Substitutions in a minibinder against a Virgibacillus FIMAH domain-containing protein

Target, the FIMAH domain-containing protein from Virgibacillus: MRRNYLLYTITTDDLTEKIAELKNQGEISGDETVRMLTMHLQAVKQFEKQQAAEKVVKHMDGFLQLLKRQYEVGDISEKGYRQMEIEAKSMQQQW

Starting binder: MRYVRLDERRFRRVLRRASPALRRLLRRVWRRFRRRLRRGRGVTLSQALSAYAETAYRALGSGEADPDEVAELTEAWSLFIVV

Co-folded model of the target and the binder:
């Protein structure tokens, strides 16, 4: 019998919570950056719920691109970027 | 504080390949930019992101766009806004 299939997984909700944590810590500076990233994760969440692995992987590539862009423009610190990048890649690799 | 510019050539290229729904959303965001740019004032990154976020959130919530189209809007936005 399988255990809860989410036991060793990172979800879009986990990533959303991490974004809020980083914002609260000052590692992400703009409210609009949080809103953009979390809205993108809301879209990915729909595919996560559908078990649509190809679309999850595709749009997590997009999330990583957005994350890098917000870091490049200075709205996310290097620490915040590295922590989010690691977790986002780990989530993506589960699919 | 960072100001953004509109790369109109890239915008038109993206628009040609976009679905009808994505094209409507892209033009909606772009109209907010163009109004500020025509007045000779810069548009800040924060203002650009706010206009994008309101458009995307409303479209997803209303069913005007499906999740795939909203994700594509988000991804495309950064390709033609120049910091």
């Amino acid at each position: 019998m399988r255990r809860n299939y989410l036991l060793y997984t990172i979800t879009t909700d986990d990533l959303t919570e991490k974004i809020a944590e980083l914002k609260n810590q000052g590692e992400i500076s703009g409210d609009e950056t949080v809103r953009m990233l979390t809205m993108h994760l809301q879209a990915v969440k729909q595919f996560e719920k559908q078990q649509a692995a190809e679309k999850v992987v595709k749009h997590m590539d997009g999330f990583l691109q957005l994350l890098k862009r917000q870091y490049e423009v200075g709205d996310i610190s290097e620490k915040g970027y590295r922590q989010m990048e690691i977790e986002a890649k780990s989530m993506q690799q589960q699919w | 504080m960072r100001y953004v510019r509109l790369d109109e050539r890239r915008f038109r290229r993206v628009l040609r390949r976009a679905s009808p729904a994505l094209r409507r959303l892209l033009r909606r965001v772009w109209r907010r930019f163009r109004r500020r740019l025509r007045r000779g004032r810069g548009v800040t990154l924060s203002q650009a992101l706010s206009a994008y976020a309101e458009t995307a959130y409303r479209a997803l919530g209303s069913g005007e766009a499906d999740p795939d189209e909203v994700a594509e809007l988000t991804e495309a936005w950064s390709l033609f806004i120049v910091v």

All structures and effects described here are computed predictions, and none has been checked by experiment.

Trial 1. With A53L/Y57E/A59G/E72S, predicted binding is much stronger than for the starting binder. In binder helix 3, Leu53 keeps alanine's contact with target Arg35 and also reaches Met36. Glu57 lies against target Met39, as the tyrosine did, and adds a salt bridge to Arg35. Gly59 makes no steady contact, and Ser72 in helix 4 gives up a salt bridge to target Lys58. Better nonpolar packing and charge pairing around Arg35 probably help, though no substitution is isolated. This becomes the current lead.

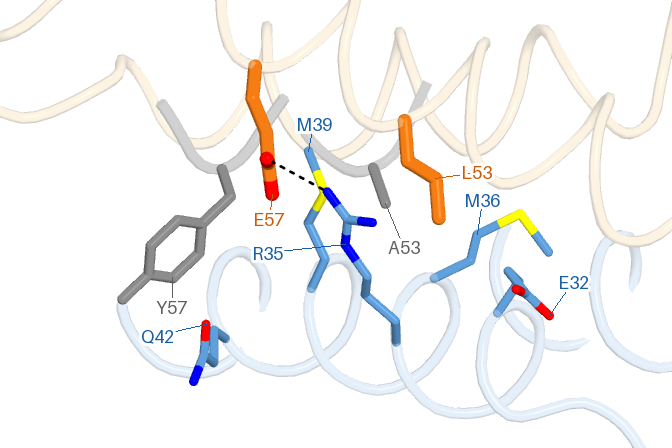
A53L/Y57E, with old side chains in gray, new ones in orange, and target residues including Arg35, Met36 and Met39 in blue. These views use one predicted model apiece and draw its polar contacts as dashes; the description keeps to bonds found in a majority of the models.

Trial 2. R10E/E54P/T74S/E75S is predicted to be strongly deleterious. In binder helix 4, Ser74 keeps the hydrogen bond to target His40 but no longer touches Met36 or Met39, while Ser75 loses both His40 and His59. Proline at 54 may also distort helix 3. Glu10 removes a positive charge near target Arg69, but any benefit seems outweighed.

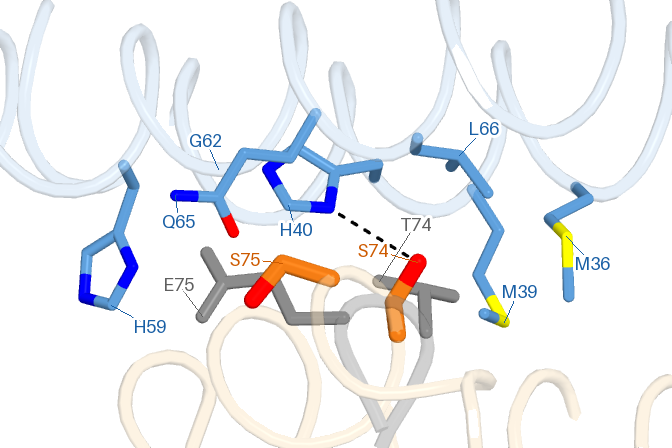
T74S/E75S near target Met36, Met39, His40 and His59.

Trial 3. Predicted binding is much weaker with L53R/E57Y/L60A/W77I. Binder Arg53 trades target Arg35 and Met36 for Met39, and Tyr57 cannot keep the salt bridge to Arg35. Ala60 loses a marginal contact. In helix 4, Trp77 covered target Met36 and Leu66 and hydrogen-bonded to Gln70, and the smaller isoleucine does none of this. Uncovering Met36 from both helices is a plausible cost.

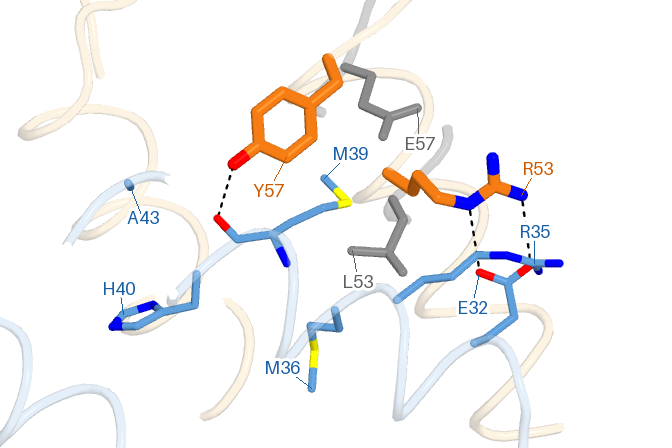
L53R/E57Y beside target Arg35, Met36 and Met39.

Trial 4. R2V/P67R/D68E/E75R makes predicted binding much weaker, and the model finds no reliable placement for the binder. In the current lead, Arg2 pairs with target Asp75, Pro67 rests on target Ala43, Gln46 and Phe47, and Asp68 and Glu75 both hydrogen-bond to target His59. Reversing the charge at binder position 75 may suit this histidine- and lysine-bearing surface poorly, but several anchors change together.

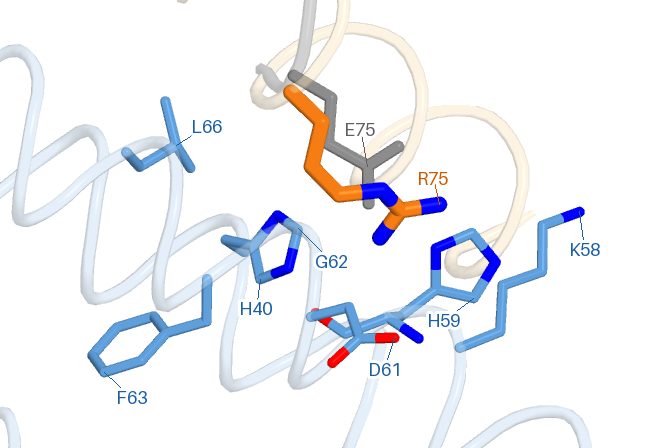
E75R laid onto the earlier design's pose, near target His40, Lys58 and His59.

Trial 5. E54K/E64L/P67L is predicted to be highly deleterious. Near the start of binder helix 4, Leu67 still touches target Ala43 and Gln46, but both it and binder Asp68 lose Phe47. The compact proline may fit this spot better. Neither Lys54 nor Leu64 makes a steady contact, although the lysine puts a positive charge where glutamate grazed target Arg35.

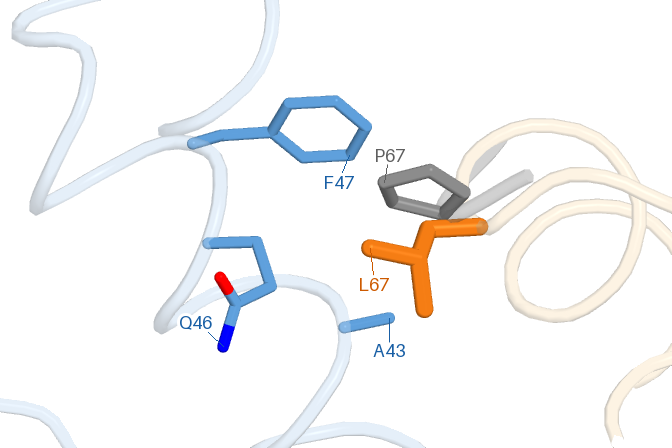
P67L with target Ala43, Gln46 and Phe47.

Trial 6. For R2S/S46D/L53Y/E75Q, predicted binding is much weaker, with no dependable model of the complex. Binder Ser46 hydrogen-bonded to target Glu32, which an aspartate would be expected to repel. Ser2 cannot form a salt bridge with target Asp75, Tyr53 adds bulk over target Arg35 and Met36, and Gln75 removes a charge beside the target histidines. Any of these could contribute.

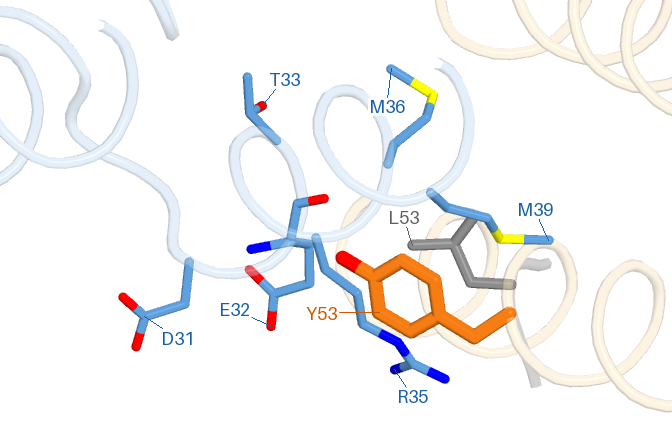
L53Y laid onto the earlier design's pose, near target Glu32, Arg35 and Met36.

Trial 7. L53V/E57Y/L79A/I81V leaves predicted binding much weaker and the binder's position uncertain. Binder Leu79 and Ile81 only brushed the target, so helix 3 is the likelier source. There, valine has less reach than leucine toward target Met36, and tyrosine removes the acidic partner of target Arg35.

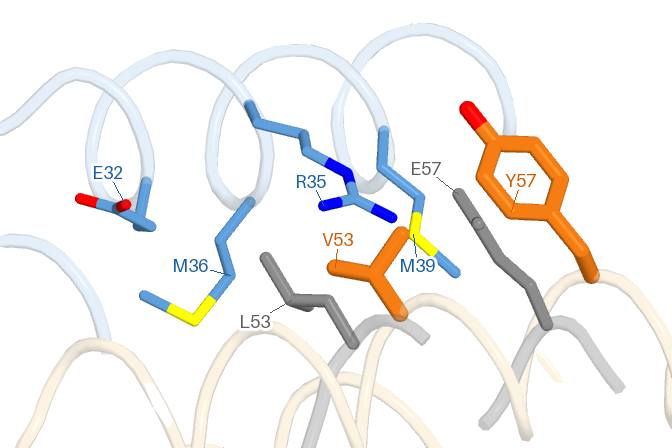
L53V/E57Y laid onto the earlier design's pose, beside target Arg35, Met36 and Met39.

Trial 8. The combination L53W/E57R/E75S/S78W is predicted to be strongly deleterious. Despite its size, binder Trp53 misses target Met36 and lies on Arg35 and Met39. Arg57 replaces the salt bridge to target Arg35 with a like charge. In helix 4, Ser75 again loses target His40 and His59, while Trp78 leans on target Arg69 without the earlier backbone hydrogen bond. Larger side chains do not appear to make up for the lost pairings.

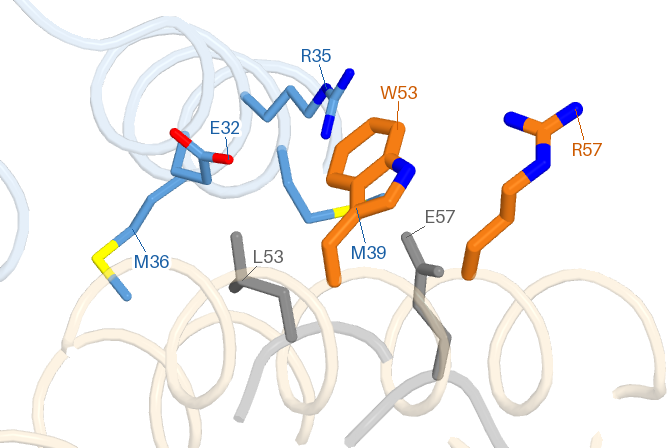
L53W/E57R near target Arg35, Met36 and Met39.

Trial 9. With S78A alone, predicted binding is weaker. This residue in binder helix 4 keeps its backbone hydrogen bond to target Arg69, but its packing shifts from Arg69 to Gln65, and binder Thr74 loses target Met39. The helix may sit a little differently in this background, though the contacts offer only a partial explanation.

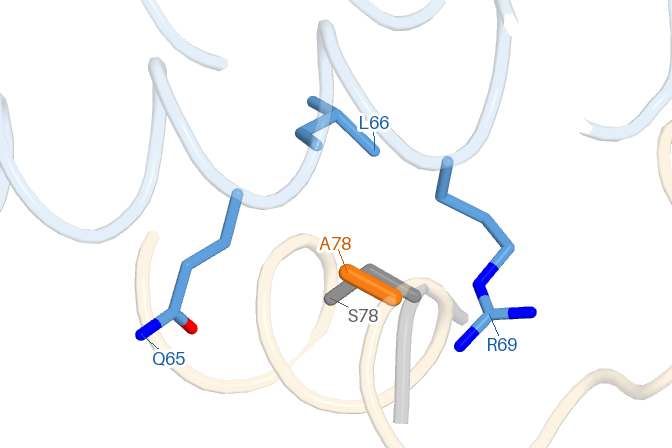
S78A with target Gln65, Leu66 and Arg69.

Trial 10. The single substitution L45N is predicted to be deleterious. Asn45, in binder helix 3, still touches target Val73, but a polar amide is presumably a poorer partner for valine than leucine is. Helix 4 also loses contacts, including the hydrogen bond from binder Trp77 to target Gln70, so the effect may spread beyond the site.

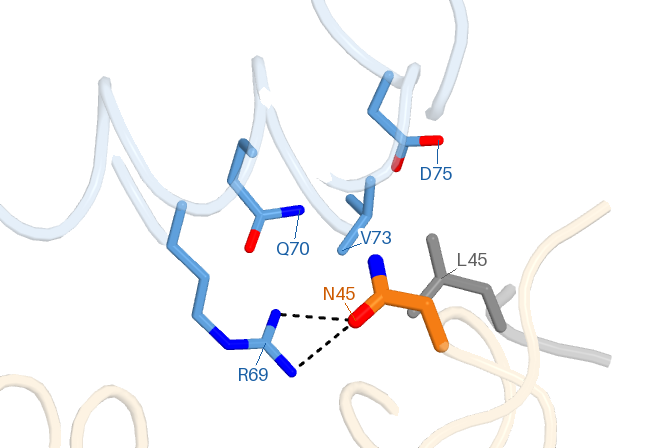
L45N near target Gln70, Val73 and Asp75.

Trial 11. Predicted binding becomes much weaker with E64Q/E75M/S78E, and no trustworthy arrangement emerges. Binder loop residue Glu64 had no steady target contact, which points toward the helix 4 substitutions. Met75 cannot reproduce glutamate's hydrogen bond to target His59. Glu78 might seem a match for target Arg69, but no such pairing can be established here.

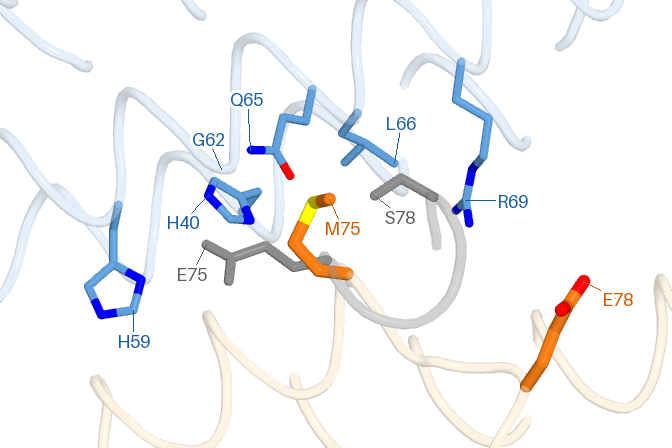
E75M/S78E near target His40, His59, Gln65 and Arg69.

Trial 12. L49T/E64A/E75M also gives much weaker predicted binding, without a reliable docking position. Binder Leu49, in helix 3, lay against target Glu32 and Met36, and threonine offers less nonpolar surface there. Methionine at binder position 75 is shared with the previous trial, which casts suspicion on it without isolating it.

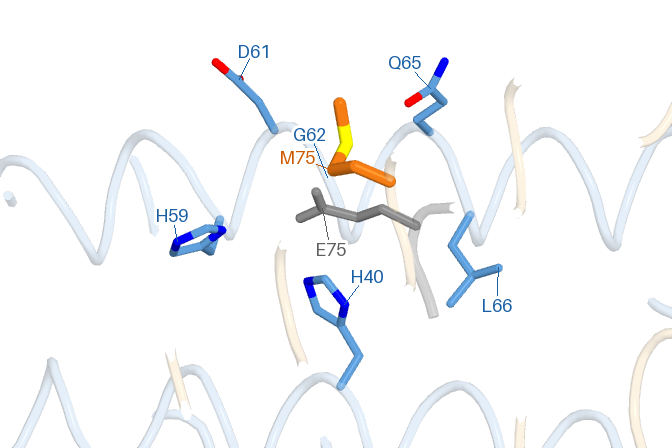
E75M with target His40, His59 and Gly62.

Trial 13. L53Q/T74D/W77V is predicted to be severely deleterious. Binder Gln53 actually gains hydrogen bonds, to target Arg35 and the Glu32 backbone. Asp74 keeps the hydrogen bond to target His40 but leaves Met36 and Met39, and Val77 loses all of tryptophan's contacts. New polar contacts seem unable to replace nonpolar cover on the target methionines.

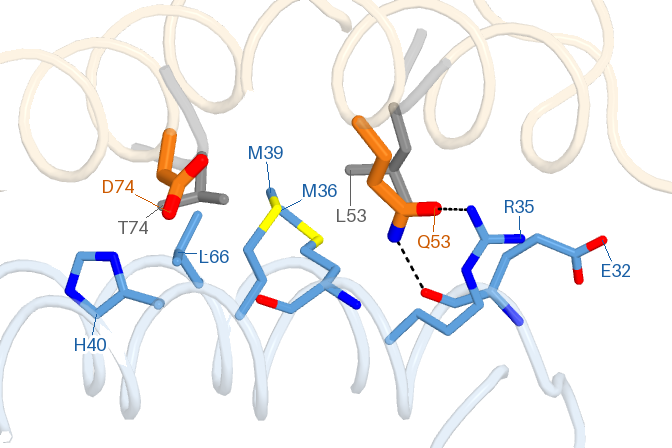
L53Q/T74D around target Arg35, Met36, Met39 and His40.

Trial 14. With L49F/S50T/L60T/D68E, predicted binding is much weaker. Binder Phe49 keeps target Glu32 and Met36, Thr50 gains a hydrogen bond to Glu32, and Glu68 adds a salt bridge to target Lys58. Thr60 loses only a glancing contact, while binder Ser78 and Val83 stop packing against target Arg69 and Val73, respectively. These changes do not readily explain so large a drop.

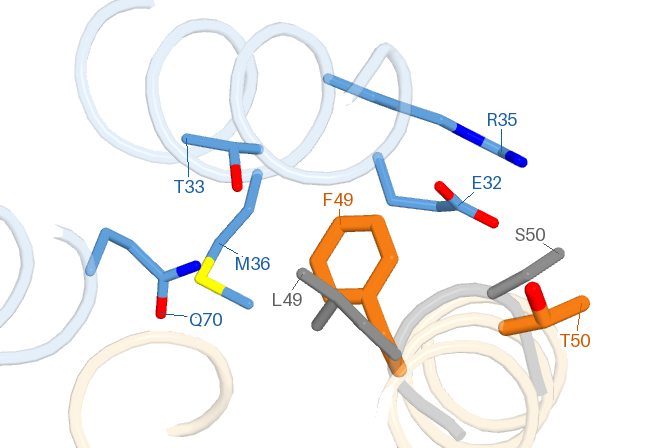
L49F/S50T beside target Glu32, Arg35 and Met36.

Trial 15. T74L by itself is predicted to be beneficial. Leu74, in binder helix 4, lies against target Met39 and His40, giving up threonine's Met36 contact and its hydrogen bond to His40. Binder Glu75 now hydrogen-bonds to that histidine, and Asp68 gains a salt bridge to target Lys58. Since the serine and aspartate variants kept the hydrogen bond and fared poorly, nonpolar packing probably matters more at position 74. The leucine is carried into the current lead.

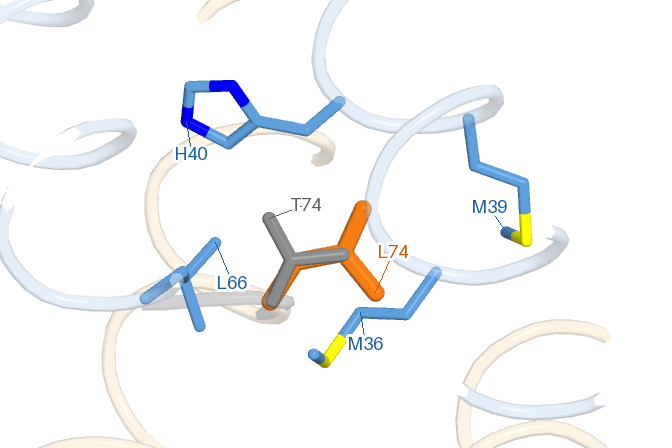
T74L among target Met36, Met39, His40 and Leu66.

Trial 16. Adding L49F/A71H/S72H/E75W makes predicted binding much weaker, and the complex cannot be modelled with confidence. All four side chains grow. Binder Ala71 sat against target His59, and Glu75 lay over target Gly62 while hydrogen-bonding to His40 and His59. Rings at these positions may crowd the interface, and tryptophan removes the carboxylate.

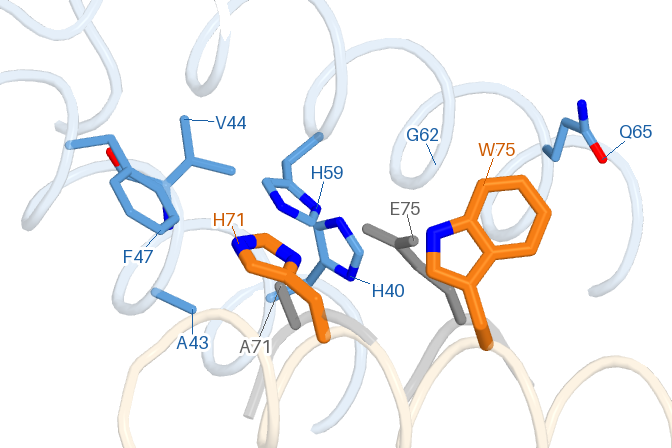
A71H/E75W near target His40, His59 and Gly62.

Trial 17. E57S/A71N/E75Q/V83G is predicted to be highly deleterious, again with no convincing placement. Ser57 removes the binder's salt bridge to target Arg35, and Gly83 has no side chain to rest on target Val73. Asn71 and Gln75 put neutral amides where alanine and glutamate met target His59. Glutamine's similar shape does not rescue this combination, though its own effect is unknown.

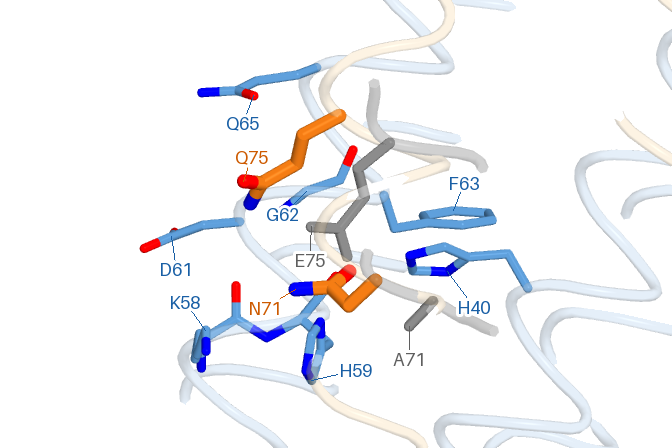
A71N/E75Q laid onto the earlier design's pose, near target His40, His59 and Gly62.

Trial 18. Predicted binding is stronger with E54D/S78A/I81T. In binder helix 3, Asp54 forms a salt bridge with target Arg35, which glutamate only grazed. In the C-terminal loop, Thr81 keeps the backbone hydrogen bond to target Arg69 and adds one through its side chain. Ala78 retains serine's contacts. Because S78A alone was deleterious earlier, the gain more likely comes from the other substitutions or the changed background. All three enter the current lead.

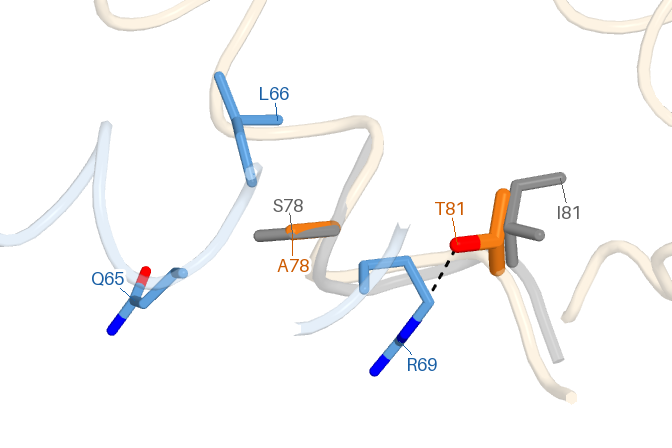
S78A/I81T with target Gln65, Leu66 and Arg69.

Trial 19. E57D/P67N/T81S/V83L yields much weaker predicted binding and no credible bound position. The shorter binder Asp57 may struggle to span target Arg35 and Met39, and Asn67 puts a polar group where proline met target Ala43 and Phe47. Ser81 and Leu83 alter the tail beside target Arg69 and Val73. Most of these substitutions look conservative, and the cause remains unresolved.

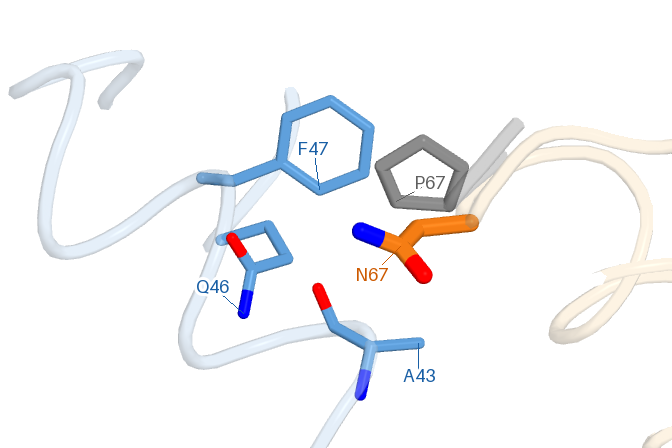
P67N laid onto the earlier design's pose, beside target Ala43, Gln46 and Phe47.

The best design overall comes from trial 18 and carries A53L/E54D/Y57E/A59G/E72S/T74L/S78A/I81T. Its interface is confidently modelled, and its predicted binding is much stronger than the starting binder's.

Final binder: MRYVRLDERRFRRVLRRASPALRRLLRRVWRRFRRRLRRGRGVTLSQALSAYLDTAERGLGSGEADPDEVASLLEAWALFTVV

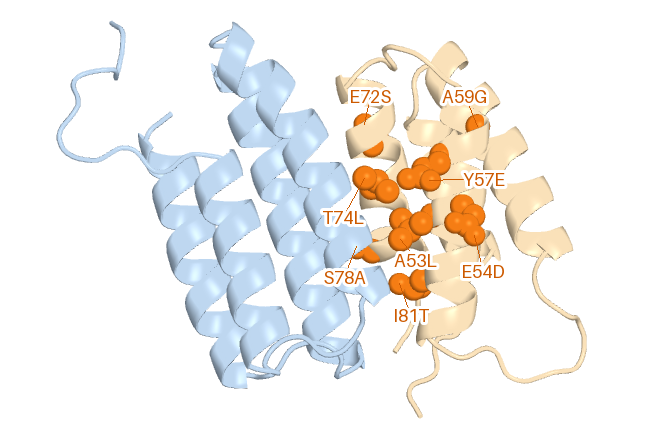
The whole final complex, with the target in pale blue, the binder in pale orange, and side chains that differ from the start as orange spheres.

The predictions favor a nonpolar center, with binder Leu49, Leu53 and Trp77 covering target Met36, and Leu74 against target Met39 and His40. Toward the edges, they favor binder Leu45 and Val83 on target Val73, a compact Pro67 on target Phe47, and a small Ala71 against target His59.

Around this packing, the favored designs match the target's polar groups. Acidic binder residues at 54 and 57 meet target Arg35, Asp68 meets target Lys55 and Lys58, and Glu75 links target His40 and His59. Binder Arg2 pairs with target Asp75, while hydroxyls at binder positions 46 and 81 engage target Glu32 and Arg69, respectively.

The predictions argue against replacing binder Glu75 or Pro67, shrinking Trp77, making Leu45 polar, using aromatic or polar residues at 53, or placing positive charge near target Arg35. Apart from the single substitutions at 45, 74 and 78, these preferences are inferred from combined changes and modelled contacts, so they are less certain for any one position.